The target is a SpoIIAA-like protein from Cytophagales.

Target sequence: MAGFSKIYYKGKEIIYVDYQEQSEDEMITTATHLRDWLLSERKPHLRLVNITGAFAKPKFNQFIRRLGEETKDIPMKGAIVGVTGGKKALLIIYNKILGGSLKPFDSEEAAKEYLVTQSLN

Starting minibinder sequence: DLAELEELLDEDIEFLNAYKEAYKKVVKETGDPESEEAREIYNYMKDIAESIRNYRRKIKELQ

Here is the predicted structure of the unmutated complex.
Amino acid sequence: MAGFSKIYYKGKEIIYVDYQEQSEDEMITTATHLRDWLLSERKPHLRLVNITGAFAKPKFNQFIRRLGEETKDIPMKGAIVGVTGGKKALLIIYNKILGGSLKPFDSEEAAKEYLVTQSLN
Amino acid sequence: DLAELEELLDEDIEFLNAYKEAYKKVVKETGDPESEEAREIYNYMKDIAESIRNYRRKIKELQ
């Protein structure tokens, strides 16, 4: 599955959403896999997003908003890596507009530690 | 249909306004409107603006 996978870290399952170096269409395909998993399983989960080398464009933004609306009742603890430069300002606005709660980290290792620490809430 | 196009247009306008604020913040912090960060946001704003123009055209065609 392009960009969508399950990884295990310290005995906990993390949903890994890897947008690295993807085009807009590839990012939508990756997010579709995430959407399908979320709607099928509907369970609390840990989510790691890597957006290195990718940039959210209009069609992707509209897709993600609808994804968020469809899945807003599914609890998740989220982390994101690859947010550098101007993307930092965009993440603040993304969380505001999309109702997201992805916390940024400088590395996947730091993000995974955050995700597996304590409870989802 | 026309309602769906209007919703998509409204979403793009909301994102464009948000990206304008991000652009202003980056230019203020860097002091450089030609920085890589500023140029990335500006180029994305151009993409949104084109998307908005396309939705407006489609809406006008249905009216």

All structures and binding effects described here are computed predictions, and none has been measured.

With Tyr55Asn, the predicted affinity of the binder for the target falls. In the starting design, Tyr55 on the binder's second helix forms a hydrogen bond with target Gln62. Asparagine may be too short to span that distance, although the variant cannot be placed reliably on the target. The starting design remains the template, the best design so far and the basis of the next step.

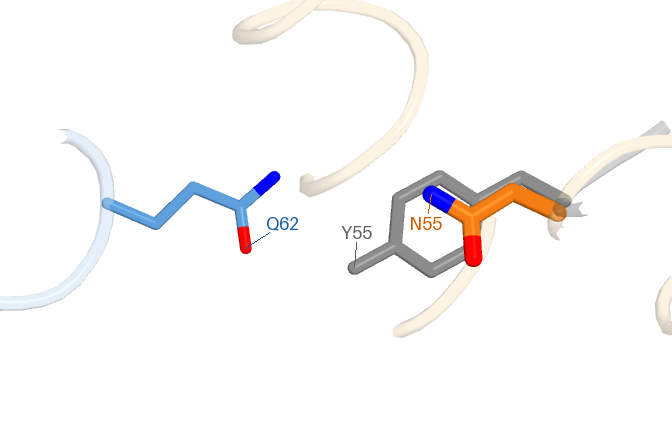
Close-up of Tyr55Asn with target Gln62, showing the old side chain in gray, the new one in orange and the target in blue. Dashes in these pictures mark polar contacts in a single prediction; the text follows the consensus of the predictions, so the two can differ.

For this binder, Asp12Thr is predicted to hinder binding. Asp12, on its first helix, also hydrogen-bonds to target Gln62. No dependable bound structure emerges for the variant, so it is only an inference that threonine's hydroxyl is a poor substitute for the carboxylate. The mutation is discarded.

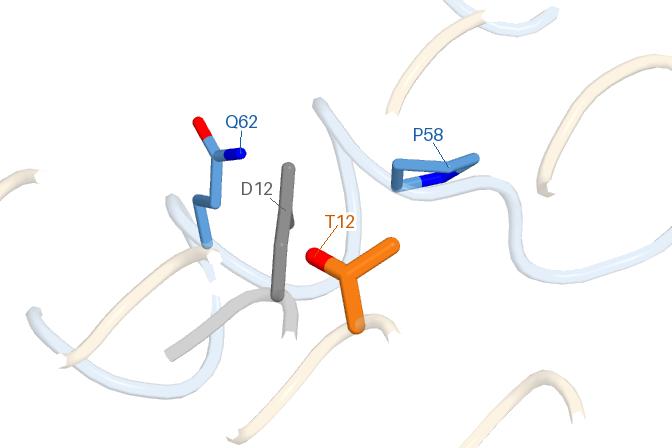
Asp12Thr beside target Pro58 and Gln62.

On introducing Val26Thr, predicted binding goes down. Val26 of the binder's first helix only grazes target Gly86, and threonine is similar in shape but more polar. The variant's position on the target is uncertain, and so marginal a contact does not explain the loss. The template keeps valine.

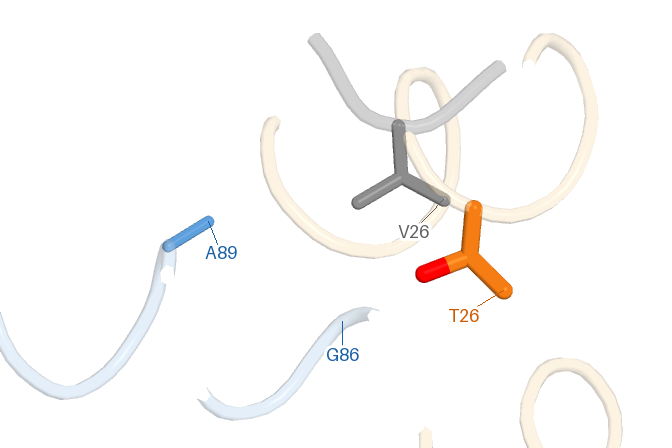
Val26Thr with target Gly86 and Ala89.

The binder is next altered by Leu8Val, and its modelled grip on the target loosens. Leu8, on the first helix, rests against target Gln62. The shorter, β-branched valine may reach less well or favor the helix less, but there is no trustworthy model of the complex to check this against. Leucine stays.

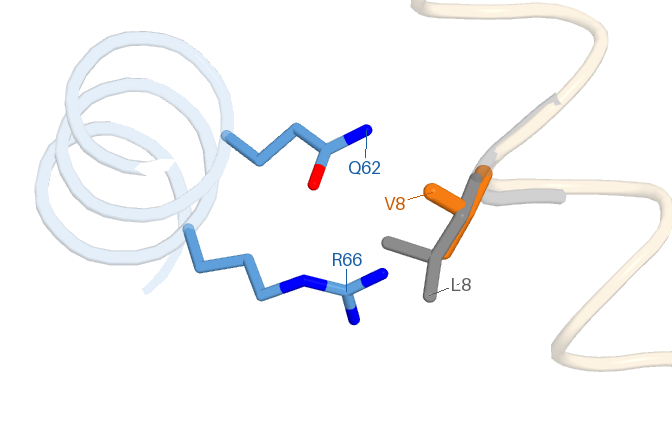
Leu8Val, superimposed on the earlier design's pose, with target Gln62 and Arg66.

In the Glu7Arg variant, the computed interaction with the target is strengthened. The original glutamate on the first helix scarcely meets target Arg66. Arginine lies against that residue and forms a salt bridge with target Glu69. These gains appear to outweigh two new encounters between like charges, binder Arg7 with target Arg66 and binder Glu11 with target Glu69. This variant becomes the template.

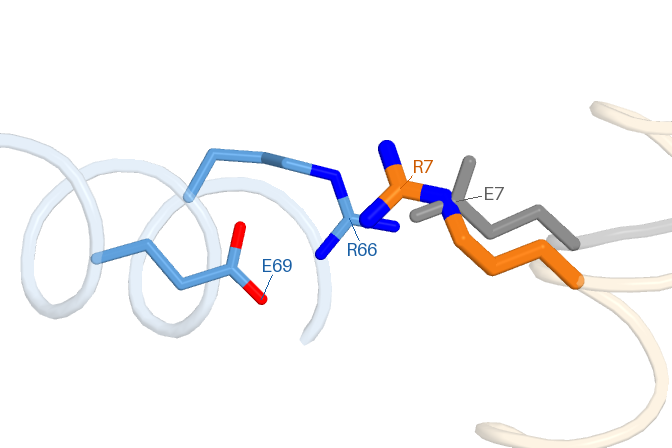
Glu7Arg beside target Arg66 and Glu69.

With Ala18Glu, predicted affinity rises. Alanine at this first-helix position touches only target Ile93, whereas glutamate extends along target Ile93, Lys96 and Ile97 and forms a salt bridge with the lysine. A longer side chain with a polar tip plausibly suits a hydrophobic patch bordered by a charge. Binder Glu4 also gains a salt bridge with target Arg66, and the mutation is carried forward.

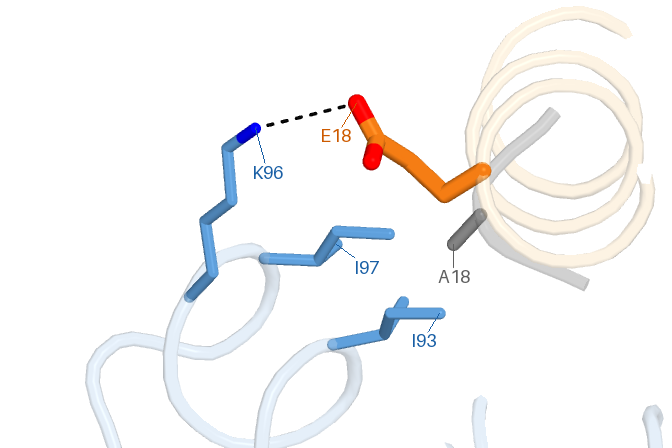
Ala18Glu among target Ile93, Lys96 and Ile97.

For this template, Leu8Asn is predicted to be binding-neutral. Asparagine retains leucine's contact with target Gln62 and adds a backbone hydrogen bond with it, as well as a hydrogen bond to target Arg66. Meanwhile, binder Phe15 loses contact with target Leu98. Polar contacts can apparently stand in for leucine's bulk here, but they bring no net advantage, and the template is unchanged.

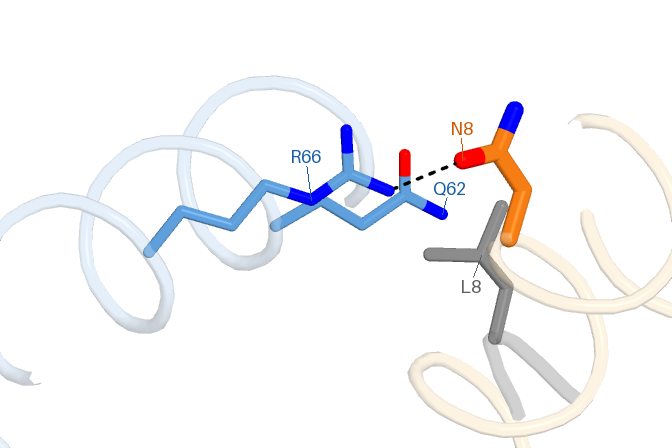
Leu8Asn with target Gln62 and Arg66.

On combining Phe15Trp and Glu18Ala, predicted binding goes down sharply. Phe15 of the binder's first helix nestles among target Asn61, Ile93, Tyr94, Ile97 and Leu98, where tryptophan may be too large. The return to alanine also removes the side chain that pairs with target Lys96. The variant has no reliable bound arrangement, and the loss cannot be divided between the mutations. Neither is kept.

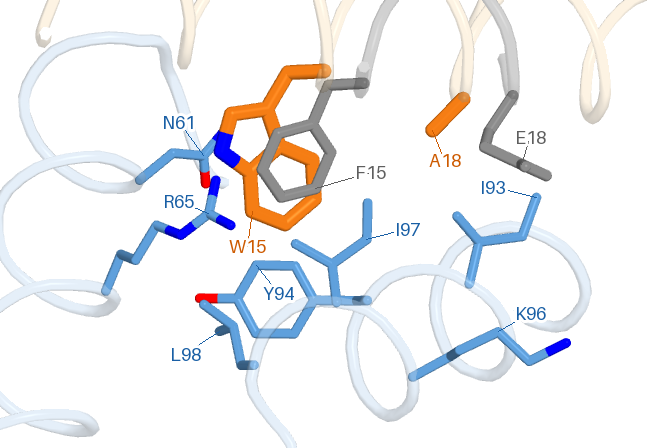
Phe15Trp and Glu18Ala with target Asn61, Arg65, Ile93, Tyr94, Lys96, Ile97 and Leu98.

The binder is altered by Glu11Asp and Ile48Thr together, and its predicted grip tightens. On the first helix, aspartate keeps the packing against target Arg65 and the salt bridge with Arg66, though in this model it lacks glutamate's bridge to Arg65. On the second, threonine largely withdraws from target Pro58, against which isoleucine rests. Elsewhere, binder Tyr19 gains a hydrogen bond to target Asn61, and binder Ile41 meets target Ala89. The helices may settle more favorably, but neither mutation can be credited alone. Both enter the template.

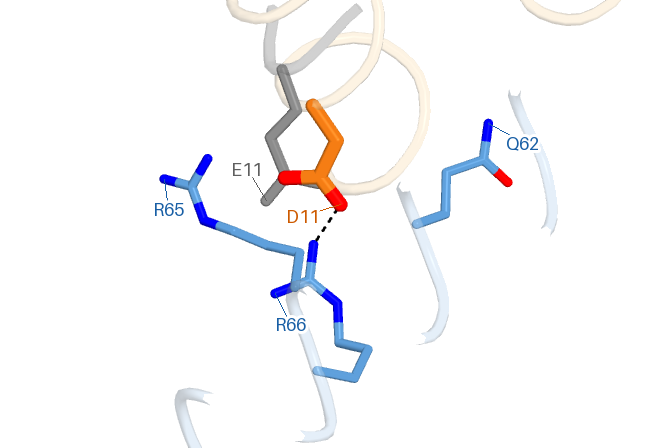
Glu11Asp beside target Gln62, Arg65 and Arg66.

In the Phe15Gln variant, the modelled interaction is greatly weakened. Glutamine still touches target Asn61 but gives up the ring's contacts with target Ile93, Tyr94 and Ile97. It hydrogen-bonds to target Arg65, which also gains a salt bridge from binder Glu18. These polar additions seem unable to replace the burial of a hydrophobic surface, and phenylalanine is retained.

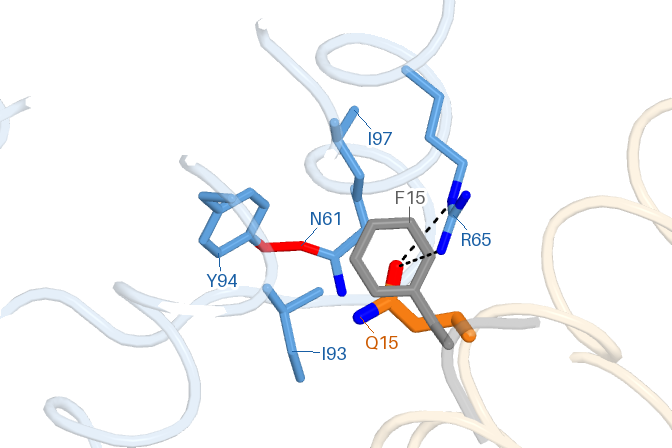
Phe15Gln among target Asn61, Arg65, Ile93, Tyr94 and Ile97.

With Glu40Leu, predicted affinity stays about where it was. Glu40 of the binder's second helix contacts target Phe55 and Gly86, hydrogen-bonds to the Gly86 backbone and forms a salt bridge with Lys87. Leucine trades the polar bonds for packing that extends to target Lys87 and Leu90. Binder Tyr19 and Tyr44 gain hydrogen bonds to the target, while binder Phe15, Glu37 and Ile41 lose some packing. The changes may roughly cancel, and the template stands.

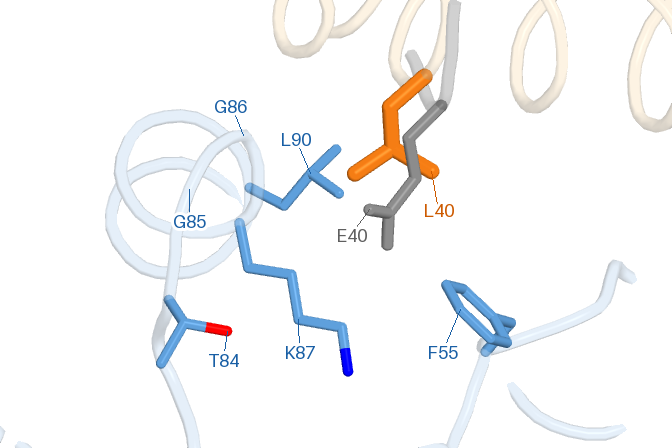
Glu40Leu with target Phe55, Gly86, Lys87 and Leu90.

For this binder, Glu37Asp is essentially neutral in predicted binding. Glutamate on the second helix lies over target Gly85 and Gly86, while the shorter aspartate reaches only Gly85. The lost contact appears to matter little, and the mutation is not adopted.

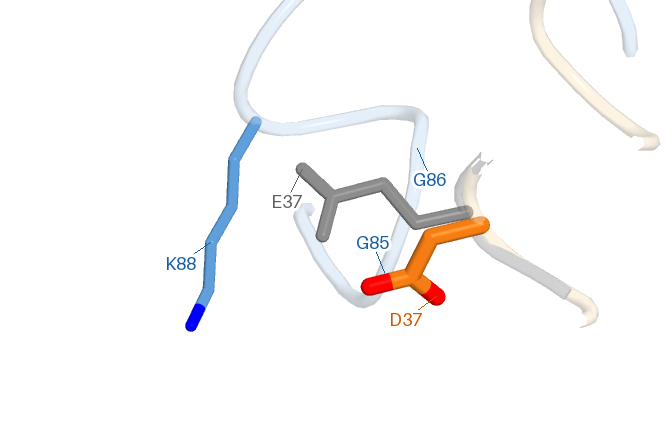
Glu37Asp near target Gly85, Gly86 and Lys88.

On pairing Glu40Leu with Ser51Tyr, computed binding goes down steeply. Leucine makes the same contacts as before. Binder Ser51, on the second helix, sits against target Pro58, and tyrosine extends this contact to Lys59. Salt bridges are lost between binder Asp11 and target Arg66, and between binder Asp47 and target Lys57. Because Glu40Leu alone is neutral, the bulky tyrosine is the likelier cause, by itself or in combination. The pair is discarded.

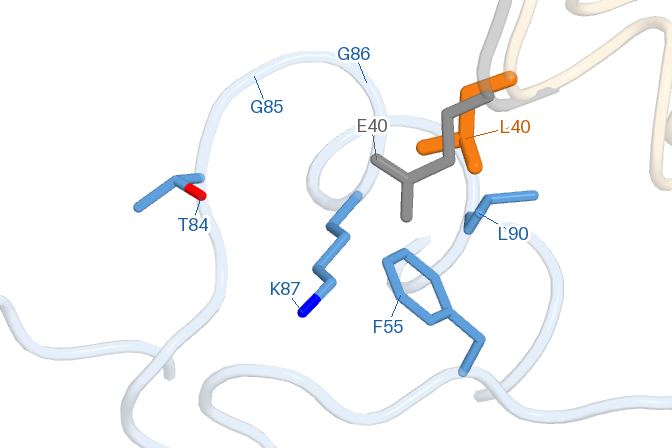
The Glu40Leu mutation of this pair, with target Phe55, Gly86, Lys87 and Leu90.

The current template is altered by Asp12Thr, and its predicted grip loosens greatly. Threonine preserves a hydrogen bond to target Gln62, but binder Tyr55 loses its own. Target Arg66 also loses its packing with binder Arg7 and its salt bridge with binder Asp11. This suggests that aspartate supports a wider arrangement of contacts, and it stays in place.

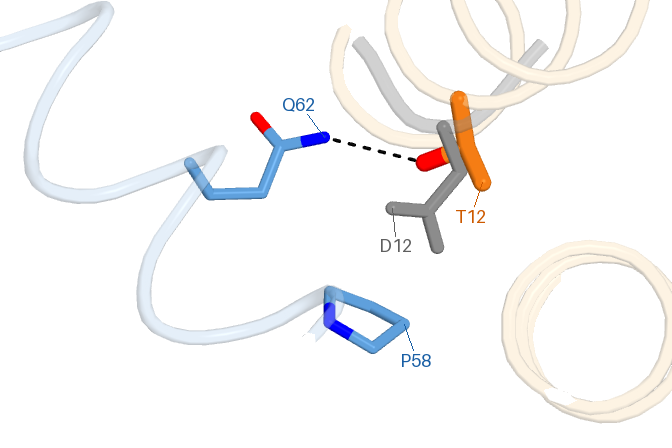
Asp12Thr with target Pro58 and Gln62.

In the Glu40Phe variant, the predicted interaction is weakened. Like leucine, phenylalanine lies against target Phe55, Gly86, Lys87 and Leu90 and gives up glutamate's polar bonds. Binder Tyr44 gains a hydrogen bond to the backbone of target Ala56, but binder Asp11, Glu37 and Ile41 lose their packing against target Arg65, Gly85 and Ala89, respectively. Since leucine is tolerated, the larger, more rigid ring may be nudging the binder out of place. Glutamate remains.

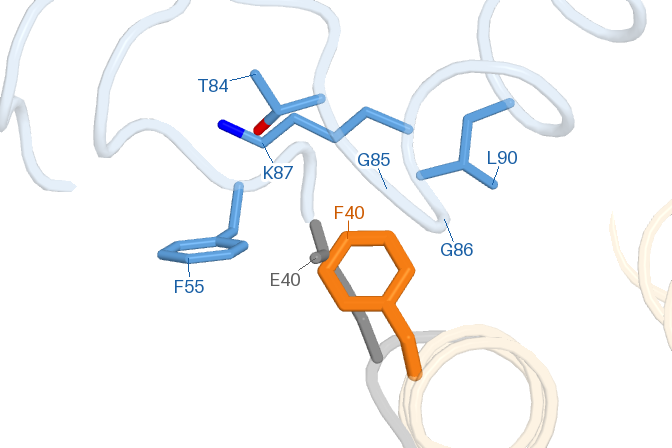
Glu40Phe with target Phe55, Gly86, Lys87 and Leu90.

With Glu14Trp, predicted affinity rises. Glutamate on the first helix forms a salt bridge with target Arg65 and touches Ile97. Tryptophan forgoes the bridge and lies against target Arg65, Ile93 and Ile97, its broad ring probably covering the isoleucines and the arginine's aliphatic stem more effectively. Binder Phe15 also gains contact with target Arg65, and binder Ile41 with target Gly86. The variant becomes the template.

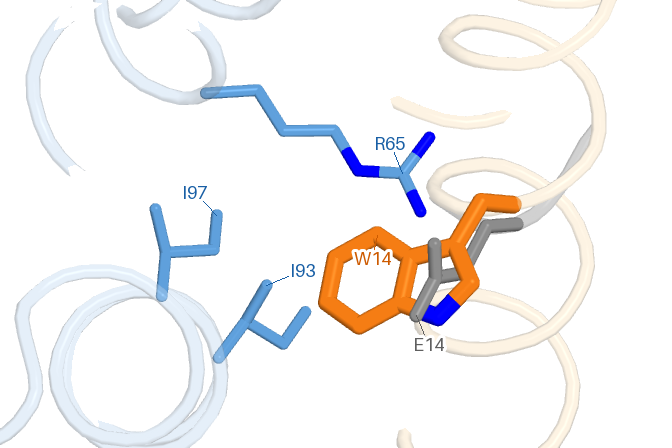
Glu14Trp among target Arg65, Ile93 and Ile97.

For this template, Leu8Asn is again predicted to be binding-neutral. Asparagine touches target Gln62, as leucine does, and adds a hydrogen bond to target Arg66. Binder Asp11 gains contact with target Gln62, while binder Ile41 parts from target Gly86. The new bond may only repay the cost of displacing water, and leucine is kept.

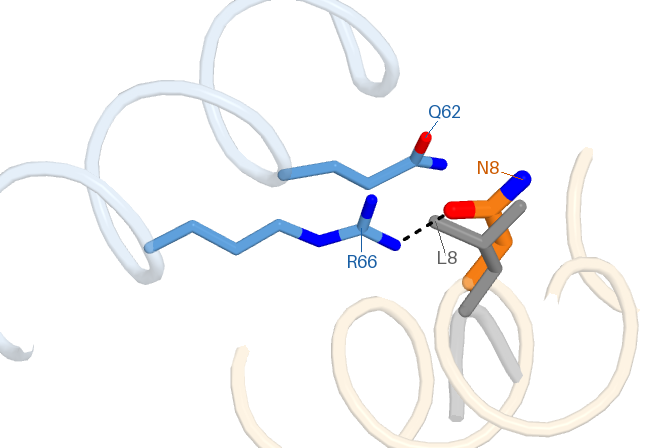
Leu8Asn beside target Gln62 and Arg66.

On introducing Glu18Gln, computed binding stays about level. Glutamine keeps the contact with target Ile93 and replaces the salt bridge to target Lys96 with a hydrogen bond. Length and a polar tip therefore seem to matter more here than charge itself. The template retains glutamate.

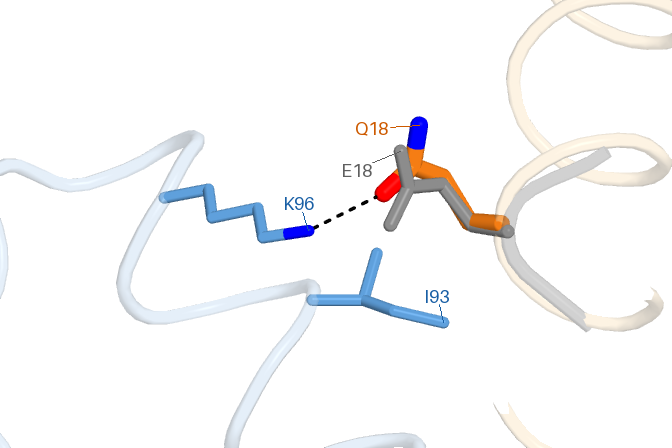
Glu18Gln with target Ile93 and Lys96.

The best design overall carries Glu7Arg, Glu11Asp, Glu14Trp, Ala18Glu and Ile48Thr. It is predicted to bind far better than the starting design, and its interface is modelled with confidence.

Final minibinder sequence: DLAELERLLDDDIWFLNEYKEAYKKVVKETGDPESEEAREIYNYMKDTAESIRNYRRKIKELQ

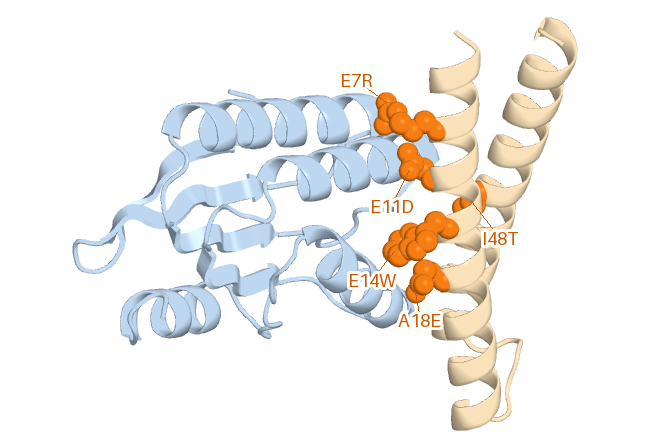
The whole final complex, with the target in pale blue, the binder in pale orange and the side chains that differ from the start as orange spheres.

The predictions favor a binder whose first helix covers the hydrophobic patch at target Ile93, Tyr94 and Ile97, with phenylalanine at position 15, tryptophan at 14 and a long, polar-tipped glutamate or glutamine at 18 reaching target Lys96. Beside this patch they favor a polar network, in which binder Asp12 and Tyr55 hydrogen-bond to target Gln62 and an acidic residue at 11 pairs with target Arg65 and Arg66. Arginine is preferred to glutamate at binder position 7, although the final model keeps its contact with target Arg66 without the bridge to Glu69. There is more latitude at binder positions 8 (leucine or asparagine), 37 (glutamate or aspartate) and 40 (glutamate or leucine).

The predictions disfavor glutamine at binder position 15, threonine at 12 or 26, valine at 8, asparagine at 55 and phenylalanine at 40. Tryptophan at 15 and tyrosine at 51 are also suspect, though each is tested only alongside another mutation. Added aromatic bulk thus appears to pay at the edge of the isoleucine patch, whereas more modest side chains seem to suit the second helix where it passes target Pro58 and Gly86.